The site on this bacterial TfoX N-terminal domain-containing protein posed a problem of mixed chemistry. An antibody had to cover a hydrophobic loop and a patch of aromatic rings while accommodating the charged side chains around them.

The target sequence was: MTLDRRFASVSANLVAQDPAVEQGRMLHAPGLKISGKFFAFASREDLYVKLPAARVHELLDSGAGRPCEIRKGSPMREWIRLDPIDEDACVAYVNEARDFVARQPRR

The starting antibody Fv was: VH: EVQLQESGPSLVKPSQTLSLTCSVTGVSIEDDQWNWIRKFPGNKFEYMGYINLVGYTGYNPSLKSRISFTRDTSKNQFYLKLNSVTTEDTATYYCAIGIADIWGAGTTVTVSS VL: DVVMTQSPVSLPVSLGDQASISCRSSQSLLNSDGYTALHWFLQKPGQSPKLLIYKVSNRASGVPDRFSGSGSGTDFTFKISRVEAEDLGVYFCFQVYEDTATFGGGTKLEIK

Backbone model:
């Protein structure tokens, strides 16, 4: 099962479970929003999630993730690119990102 | 409410670089995908490409060698550069958010000697 | 390379008539995740395009229920059940499939 298909399944389940979560879509990538903000999306077989900067740093240091870079040497502080080993890992990252973004002030 | 406004030159000479700005209010440009679209004389639209919330770009293959997008999050703006323009680049240029659900007002650019 | 063929180019109608606009793609628009990114826009004279229908059949917020969309695969239809004077303008389909996005050629709705 590809990541893109796995994310579609994870997304459908989360939207069904949590009324605050909605599907969003960038033009070429499916994603998930809470309170009007993206917290996860899948693109080209990678999972992208928004997490606290310290957590991103942990995942980069452990090698579990790779940086999201606009240009070389300039990574996003609160976004990380992941290749989860299975559906349970994908669910865990997506839930962690949802919880992080849900705590952010709306105002 | 989200609003987008294009700005830039109305006249550009052939072989020059066209530079346009999209100014955004009502949402941070870091929170969504942003698109450039143009409309030629005769009501023909062309999707030019995107820059997404993590900075990845995707360009129309017909423009890929000449086009680039950048952004400045401190100004809440994103930018189009189109190199080596010809008269065939004469169009109204629009920026748009997301799945093109909200568009800017458009800015008309004429490429002429 | 996805080519969108939109018909008719011009659609003259009387007020109260049904209007029907077709878009056909050169290949299936069904994505690997099971959704179809086919959208319909209206551009009125002097205005920016406005999204009417997204993902084949979903009306955008504030769009009256006289507007509808349907279709699958390569064939898509947009309908107005009873045309009103405010509906005049140019209608476009717009598709997104993998790394490509293409507009249809447009249909001018003209009120007699």
């Amino acid at each position: 099962m590809t990541l893109d298909r796995r994310f579609a399944s994870v997304s459908a389940n989360l939207v069904a479970q949590d009324p605050a979560v909605e599907q969003g879509r960038m033009l070429h990538a499916p994603g998930l929003k809470i309170s009007g903000k993206f917290f996860a999306f899948a693109s080209r077989e990678d999972l992208y999630v928004k997490l606290p900067a310290a957590r991103v740093h942990e995942l980069l240091d452990s090698g579990a993730g790779r940086p999201c870079e606009i240009r070389k040497g300039s990574p996003m502080r609160e976004w990380i690119r992941l290749d989860p080993i299975d559906e349970d890992a994908c669910v865990a990252y997506v839930n962690e990102a949802r919880d992080f973004v849900a705590r952010q002030p709306r105002r | 409410e989200v609003q987008l406004q294009e700005s830039g030159p109305s006249l550009v000479k052939p072989s020059q670089t066209l530079s346009l700005t999209c100014s955004v209010t009502g949402v941070s440009i870091e929170d969504d995908q942003w698109n450039w679209i143009r409309k030629f004389p005769g009501n023909k639209f062309e999707y030019m490409g995107y820059i997404n919330l993590v900075g990845y770009t995707g360009y129309n293959p017909s423009l890929k060698s000449r086009i680039s997008f950048t952004r400045d999050t401190s100004k809440n703006q994103f930018y189009l550069k189109l190199n080596s323009v010809t008269t065939e680049d004469t169009a109204t240029y629009y920026c748009a958010i997301g799945i093109a659900d909200i568009w800017g007002a458009g800015t008309t650019v004429t490429v002429s000697s | 390379d996805v080519v969108m063929t939109q018909s008719p180019v011009s659609l003259p109608v009387s007020l109260g008539d049904q209007a029907s606009i077709s878009c056909r793609s050169s290949q299936s628009l069904l994505n690997s995740d099971g959704y179809t990114a086919l959208h319909w826009f209206l551009q009125k004279p002097g205005q920016s395009p406005k999204l009417l229908i997204y993902k084949v059949s979903n009306r955008a917020s504030g769009v009256p229920d006289r507007f509808s969309g349907s279709g699958s695969g390569t064939d898509f239809t947009f309908k107005i059940s009873r045309v009103e004077a405010e509906d005049l303008g140019v209608y476009f389909c717009f598709q997104v499939y993998e790394d490509t996005a293409t507009f249809g050629g447009g249909t001018k709705l003209e009120i007699k």

All structures and binding changes described here were predicted by a computational model, and none was observed. HC and LC mark the antibody's heavy and light chains, each numbered sequentially; residues without either label belong to the target.

With leucine in place of LC Val96, in CDR-L3, the variant's predicted grip on the target was looser than before. Valine had packed against Leu27 and His28, and the variant could not be placed with confidence. Leucine is just as oily but reaches farther, so it may have crowded this loop.

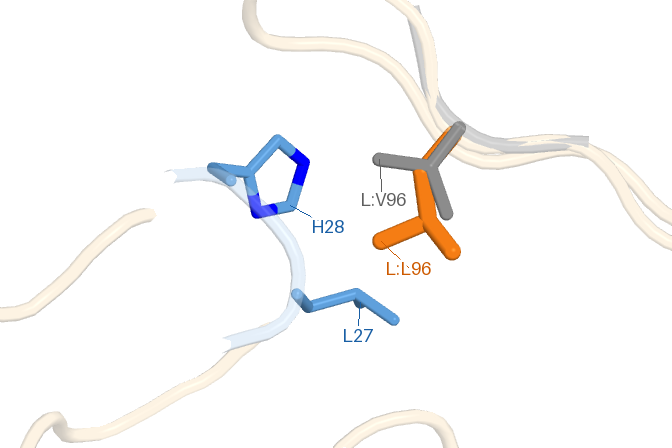
Leucine in place of LC Val96 near Leu27 and His28, laid onto the earlier pose, with the old side chain gray, the new one orange and target residues blue. Here and below, any dashes link polar atoms that lie close in one sampled model; the description keeps to bonds found in a majority of the models.

For proline in place of HC Gly55, in CDR-H2, the model expected binding to hold. Glycine had only grazed Ile70, whereas the proline ring rested against it. The added contact brought no evident benefit, and the starting design remained the running best.

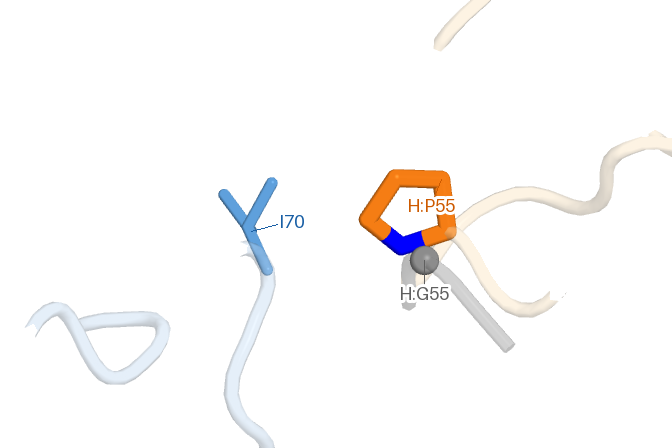
Proline in place of HC Gly55, beside Ile70.

The predicted outcome for aspartate in place of LC Tyr35, in CDR-L1, was a wash against the running best. A glancing contact with Leu27 gave way to a salt bridge with Arg25, while HC Tyr47 lost its packing on His28. These changes may have cancelled out.

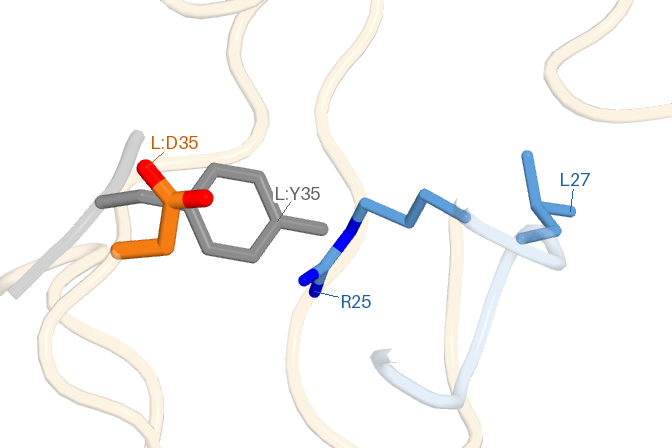
Aspartate in place of LC Tyr35, with Arg25 and Leu27.

As for lysine in place of HC Gln33, in CDR-H1, this variant was predicted to bind far more loosely. Glutamine had lain against Met26 and Leu27; with lysine, no reliable pose emerged. A positive charge was plausibly hard to bury against a loop that also carried Arg25.

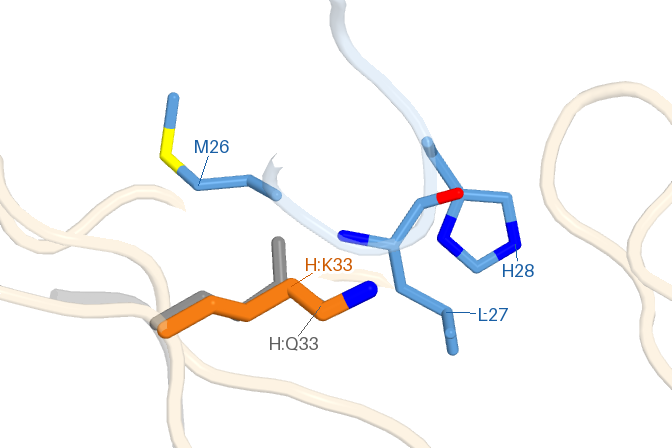
Lysine in place of HC Gln33, laid onto the earlier pose near Met26, Leu27 and His28.

In a word, the prediction for threonine in place of HC Val54, in CDR-H2, was worse. Valine had packed on Phe41 and Trp79, and the variant's position was uncertain. Threonine has nearly the same shape but trades a methyl for a hydroxyl, suggesting that these rings needed a nonpolar partner.

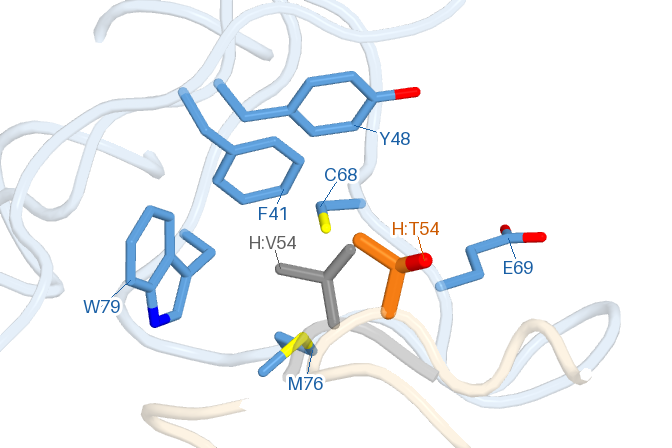
Threonine in place of HC Val54, with target residues including Phe41, Tyr48 and Trp79.

With phenylalanine in place of HC Leu53, also in CDR-H2, the modelled grip was looser than before. Leucine had nestled among Met26, Phe38, Phe41 and Trp79, but the variant found no dependable pose. A broad, rigid ring probably fitted this hollow less well, however attractive its aromatic lining might seem.

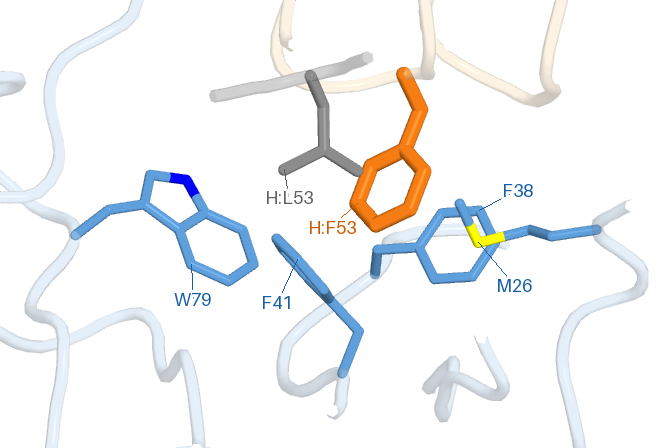
Phenylalanine in place of HC Leu53, among Met26, Phe38, Phe41 and Trp79.

For glutamate in place of HC Gln33, the model expected binding to rise. Glutamate kept the packing on Met26 and traded packing on Leu27 for a hydrogen bond to its backbone. HC Ile99 also gained a backbone-to-backbone hydrogen bond with Arg25. Set beside the lysine result, this suggested that the position favored a negatively charged hydrogen-bond acceptor. The variant became the running best.

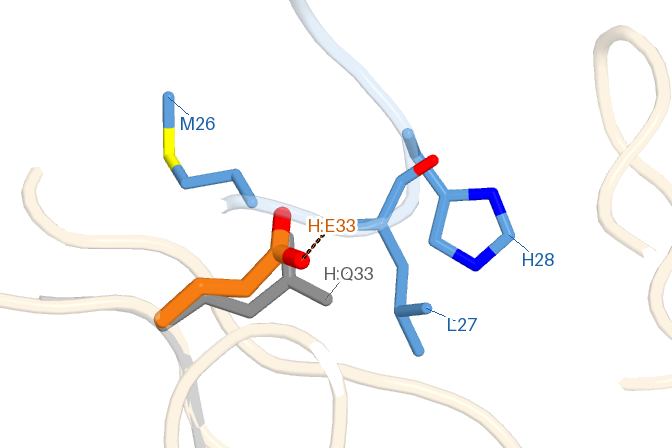
Glutamate in place of HC Gln33, with Met26, Leu27 and His28.

Against that new running best, the computed outcome for glycine in place of HC Asp101, in CDR-H3, was a wash. Aspartate had formed a salt bridge with Arg25, and glycine made no lasting contact. The bridge apparently contributed little, as can happen when water competes for both charges. Aspartate stayed.

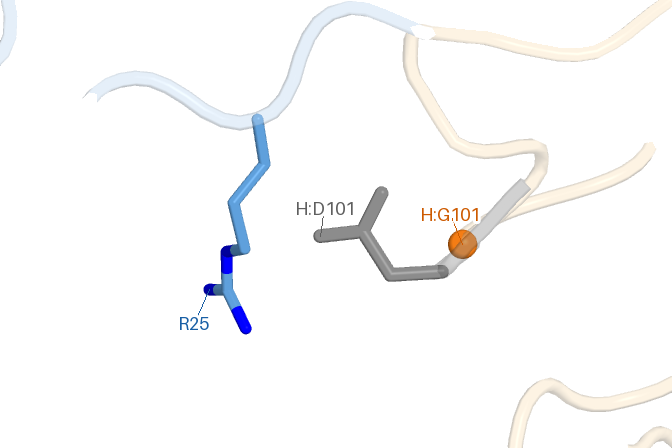
Glycine in place of HC Asp101, near Arg25.

Turning to glutamate in place of LC Val96, the variant was predicted to bind far more loosely. No trustworthy pose replaced valine's packing on Leu27 and His28. Burying a carboxylate there would likely be costly, and together with the leucine result this pointed to a need for something both compact and nonpolar.

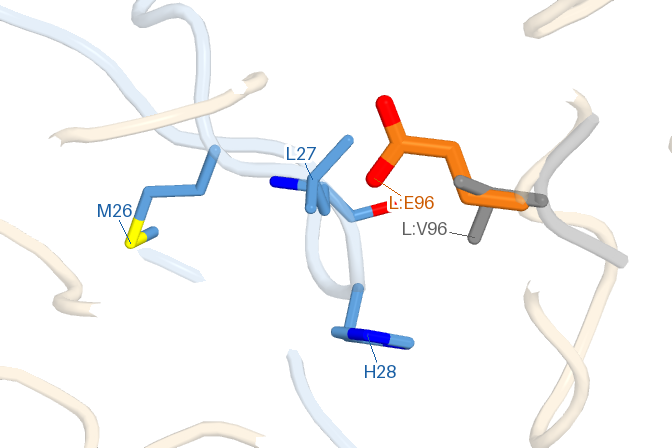
Glutamate in place of LC Val96, laid onto the earlier pose near Met26, Leu27 and His28.

The one-word forecast for aspartate in place of HC Ser28, in CDR-H1, was neutral. Serine had brushed Arg107, while aspartate packed against it and formed a salt bridge. That arginine sat at the end of the target chain, where mobility may have limited the value of pairing with it.

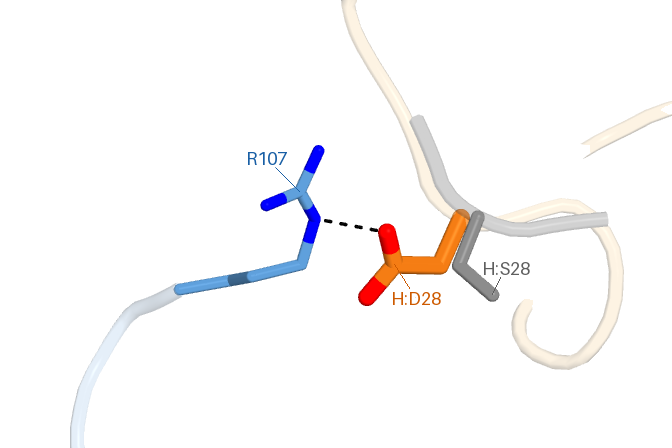
Aspartate in place of HC Ser28, beside Arg107.

With lysine in place of LC Asn31, in CDR-L1, the predicted grip was tighter than before. Neither residue touched the target consistently, so the contacts did not explain the gain. The replacement joined HC Glu33 in the running best.

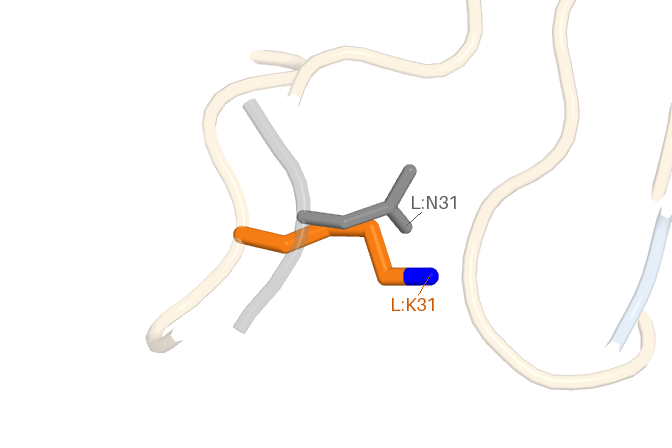
Lysine in place of LC Asn31, with no target residue close enough to be drawn.

For glutamate in place of LC Ala60, in CDR-L2, the model expected binding to rise. Alanine had made no regular contact, but the longer, acidic side chain reached Arg25 and formed a salt bridge. Meanwhile, LC Tyr54 stopped packing on Arg25, and HC Tyr56 gave up its hydrogen bond and packing with Arg44 to lie against Tyr48. The new bridge plausibly helped, though the rearrangement may also have mattered. This variant became the running best.

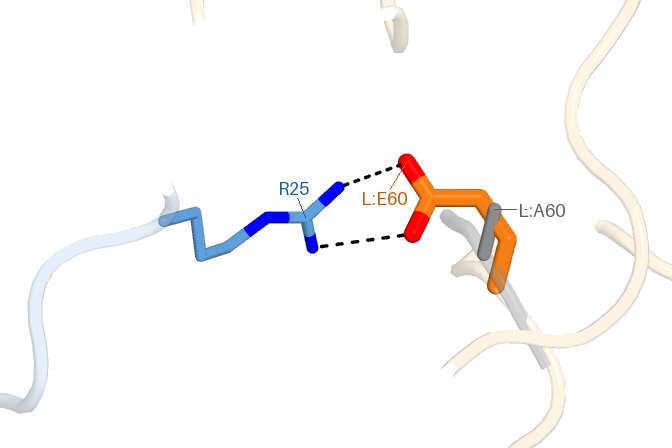
Glutamate in place of LC Ala60, with Arg25.

Compared with that running best, the modelled outcome for leucine in place of HC Ile99, in CDR-H3, was a wash. Leucine preserved the packing and backbone hydrogen bond with Arg25 but lost the packing on Leu27. HC Gly98 gained a backbone hydrogen bond with Leu27, perhaps compensating. Isoleucine was retained.

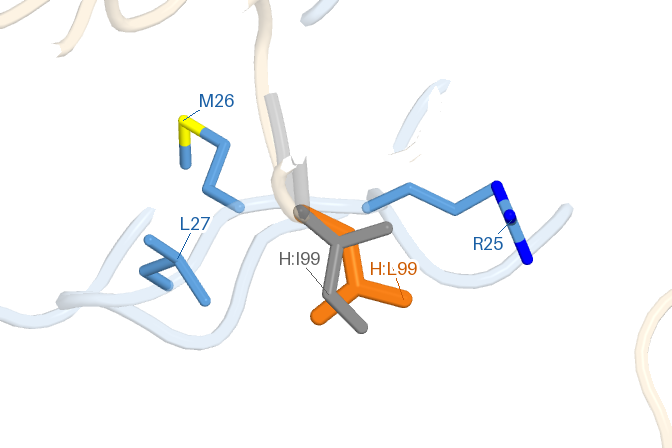
Leucine in place of HC Ile99, with Arg25, Met26 and Leu27.

As for aspartate in place of HC Ser28, now on the updated running best, it was predicted to bind much as that design did. Serine's faint contact with Arg107 again became a salt bridge, and HC Asp31 gained one with Lys37. Extra charge pairs here still seemed to add little, and serine stayed.

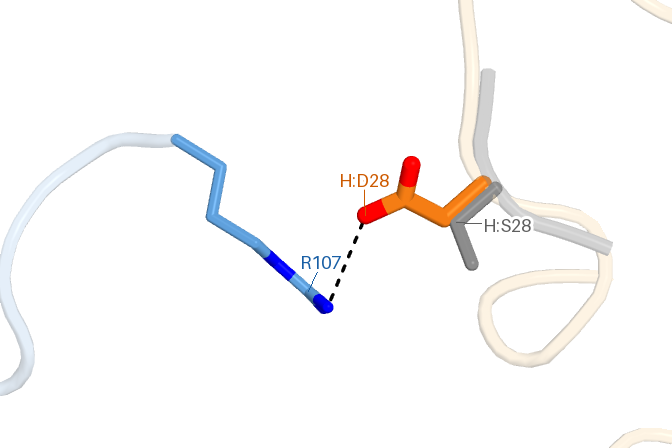
Aspartate in place of HC Ser28 on the updated design, beside Arg107.

Summed up in a word, the prediction for alanine in place of HC Gly55 was neutral. Its methyl group packed on Ile70, which glycine had scarcely reached. As with proline, the position seemed to tolerate a small side chain without rewarding it.

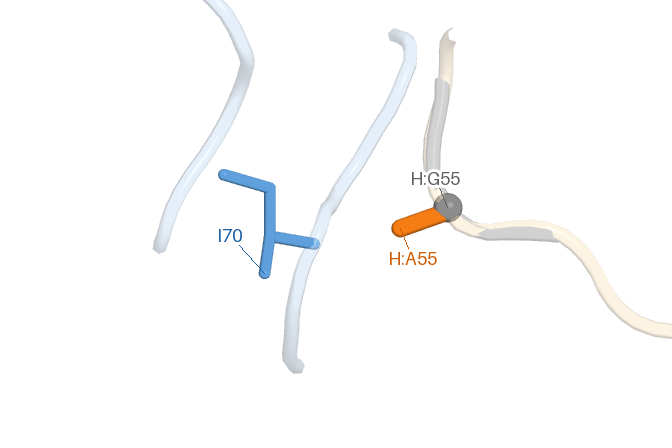
Alanine in place of HC Gly55, beside Ile70.

With leucine in place of HC Ala100, in CDR-H3, the computed grip was no tighter or looser than before. Alanine had made no stable contact, whereas leucine packed on Leu27. HC Ile99 also picked up Met26, but LC Val96 lost His28. Packing seemed to have been redistributed with no net benefit, and the replacement was not kept.

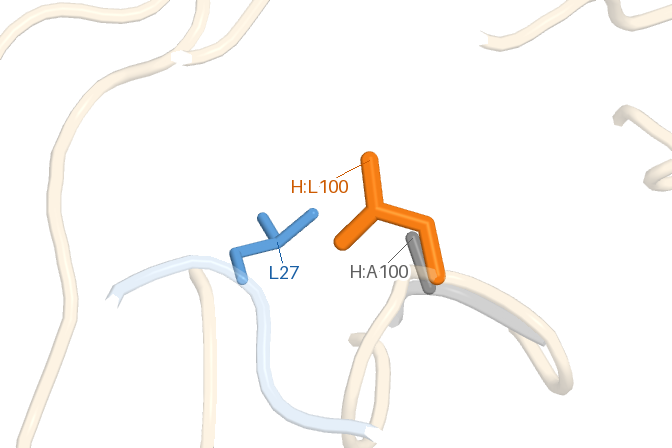
Leucine in place of HC Ala100, beside Leu27.

The best design overall carried glutamate in place of HC Gln33, lysine in place of LC Asn31 and glutamate in place of LC Ala60. It was predicted to bind far better than the start, with a confidently modelled interface.

Its sequence was: VH: EVQLQESGPSLVKPSQTLSLTCSVTGVSIEDDEWNWIRKFPGNKFEYMGYINLVGYTGYNPSLKSRISFTRDTSKNQFYLKLNSVTTEDTATYYCAIGIADIWGAGTTVTVSS VL: DVVMTQSPVSLPVSLGDQASISCRSSQSLLKSDGYTALHWFLQKPGQSPKLLIYKVSNRESGVPDRFSGSGSGTDFTFKISRVEAEDLGVYFCFQVYEDTATFGGGTKLEIK

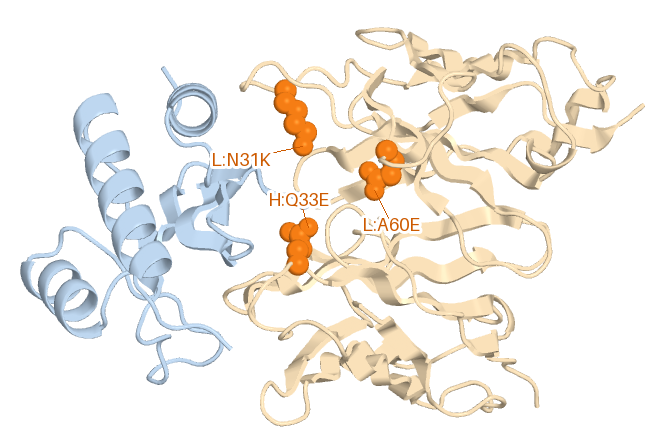
The whole final complex, with the target pale blue, the antibody pale orange and the side chains that differ from the start as orange spheres.

The predictions favored a binder that held the loop from Arg25 to His28 while covering the aromatic patch. For the patch, they favored aliphatic side chains of modest size: HC Leu53 among Met26, Phe38, Phe41 and Trp79, and HC Val54 against Phe41, Tyr48, Cys68, Met76 and Trp79. For the loop, they favored compact, nonpolar LC Val96 on Leu27 and His28, alongside packing from HC Tyr47, HC Tyr50 and LC Phe94, which were never varied. HC Ile99 added a backbone bond to Arg25 that leucine could also make.

Acidic side chains were favored at particular spots: HC Glu33, which in the final model hydrogen-bonded to the Leu27 backbone and to both backbone and side chain of His28, and LC Glu60, paired with Arg25. Lysine was preferred at LC 31 for no visible reason. Other added salt bridges, and extra packing at HC 55 or HC 100, left predicted binding about the same. The changes to avoid, by these predictions, were an aromatic ring at HC 53, a hydroxyl at HC 54, extra length or a negative charge at LC 96, and a positive charge at HC 33.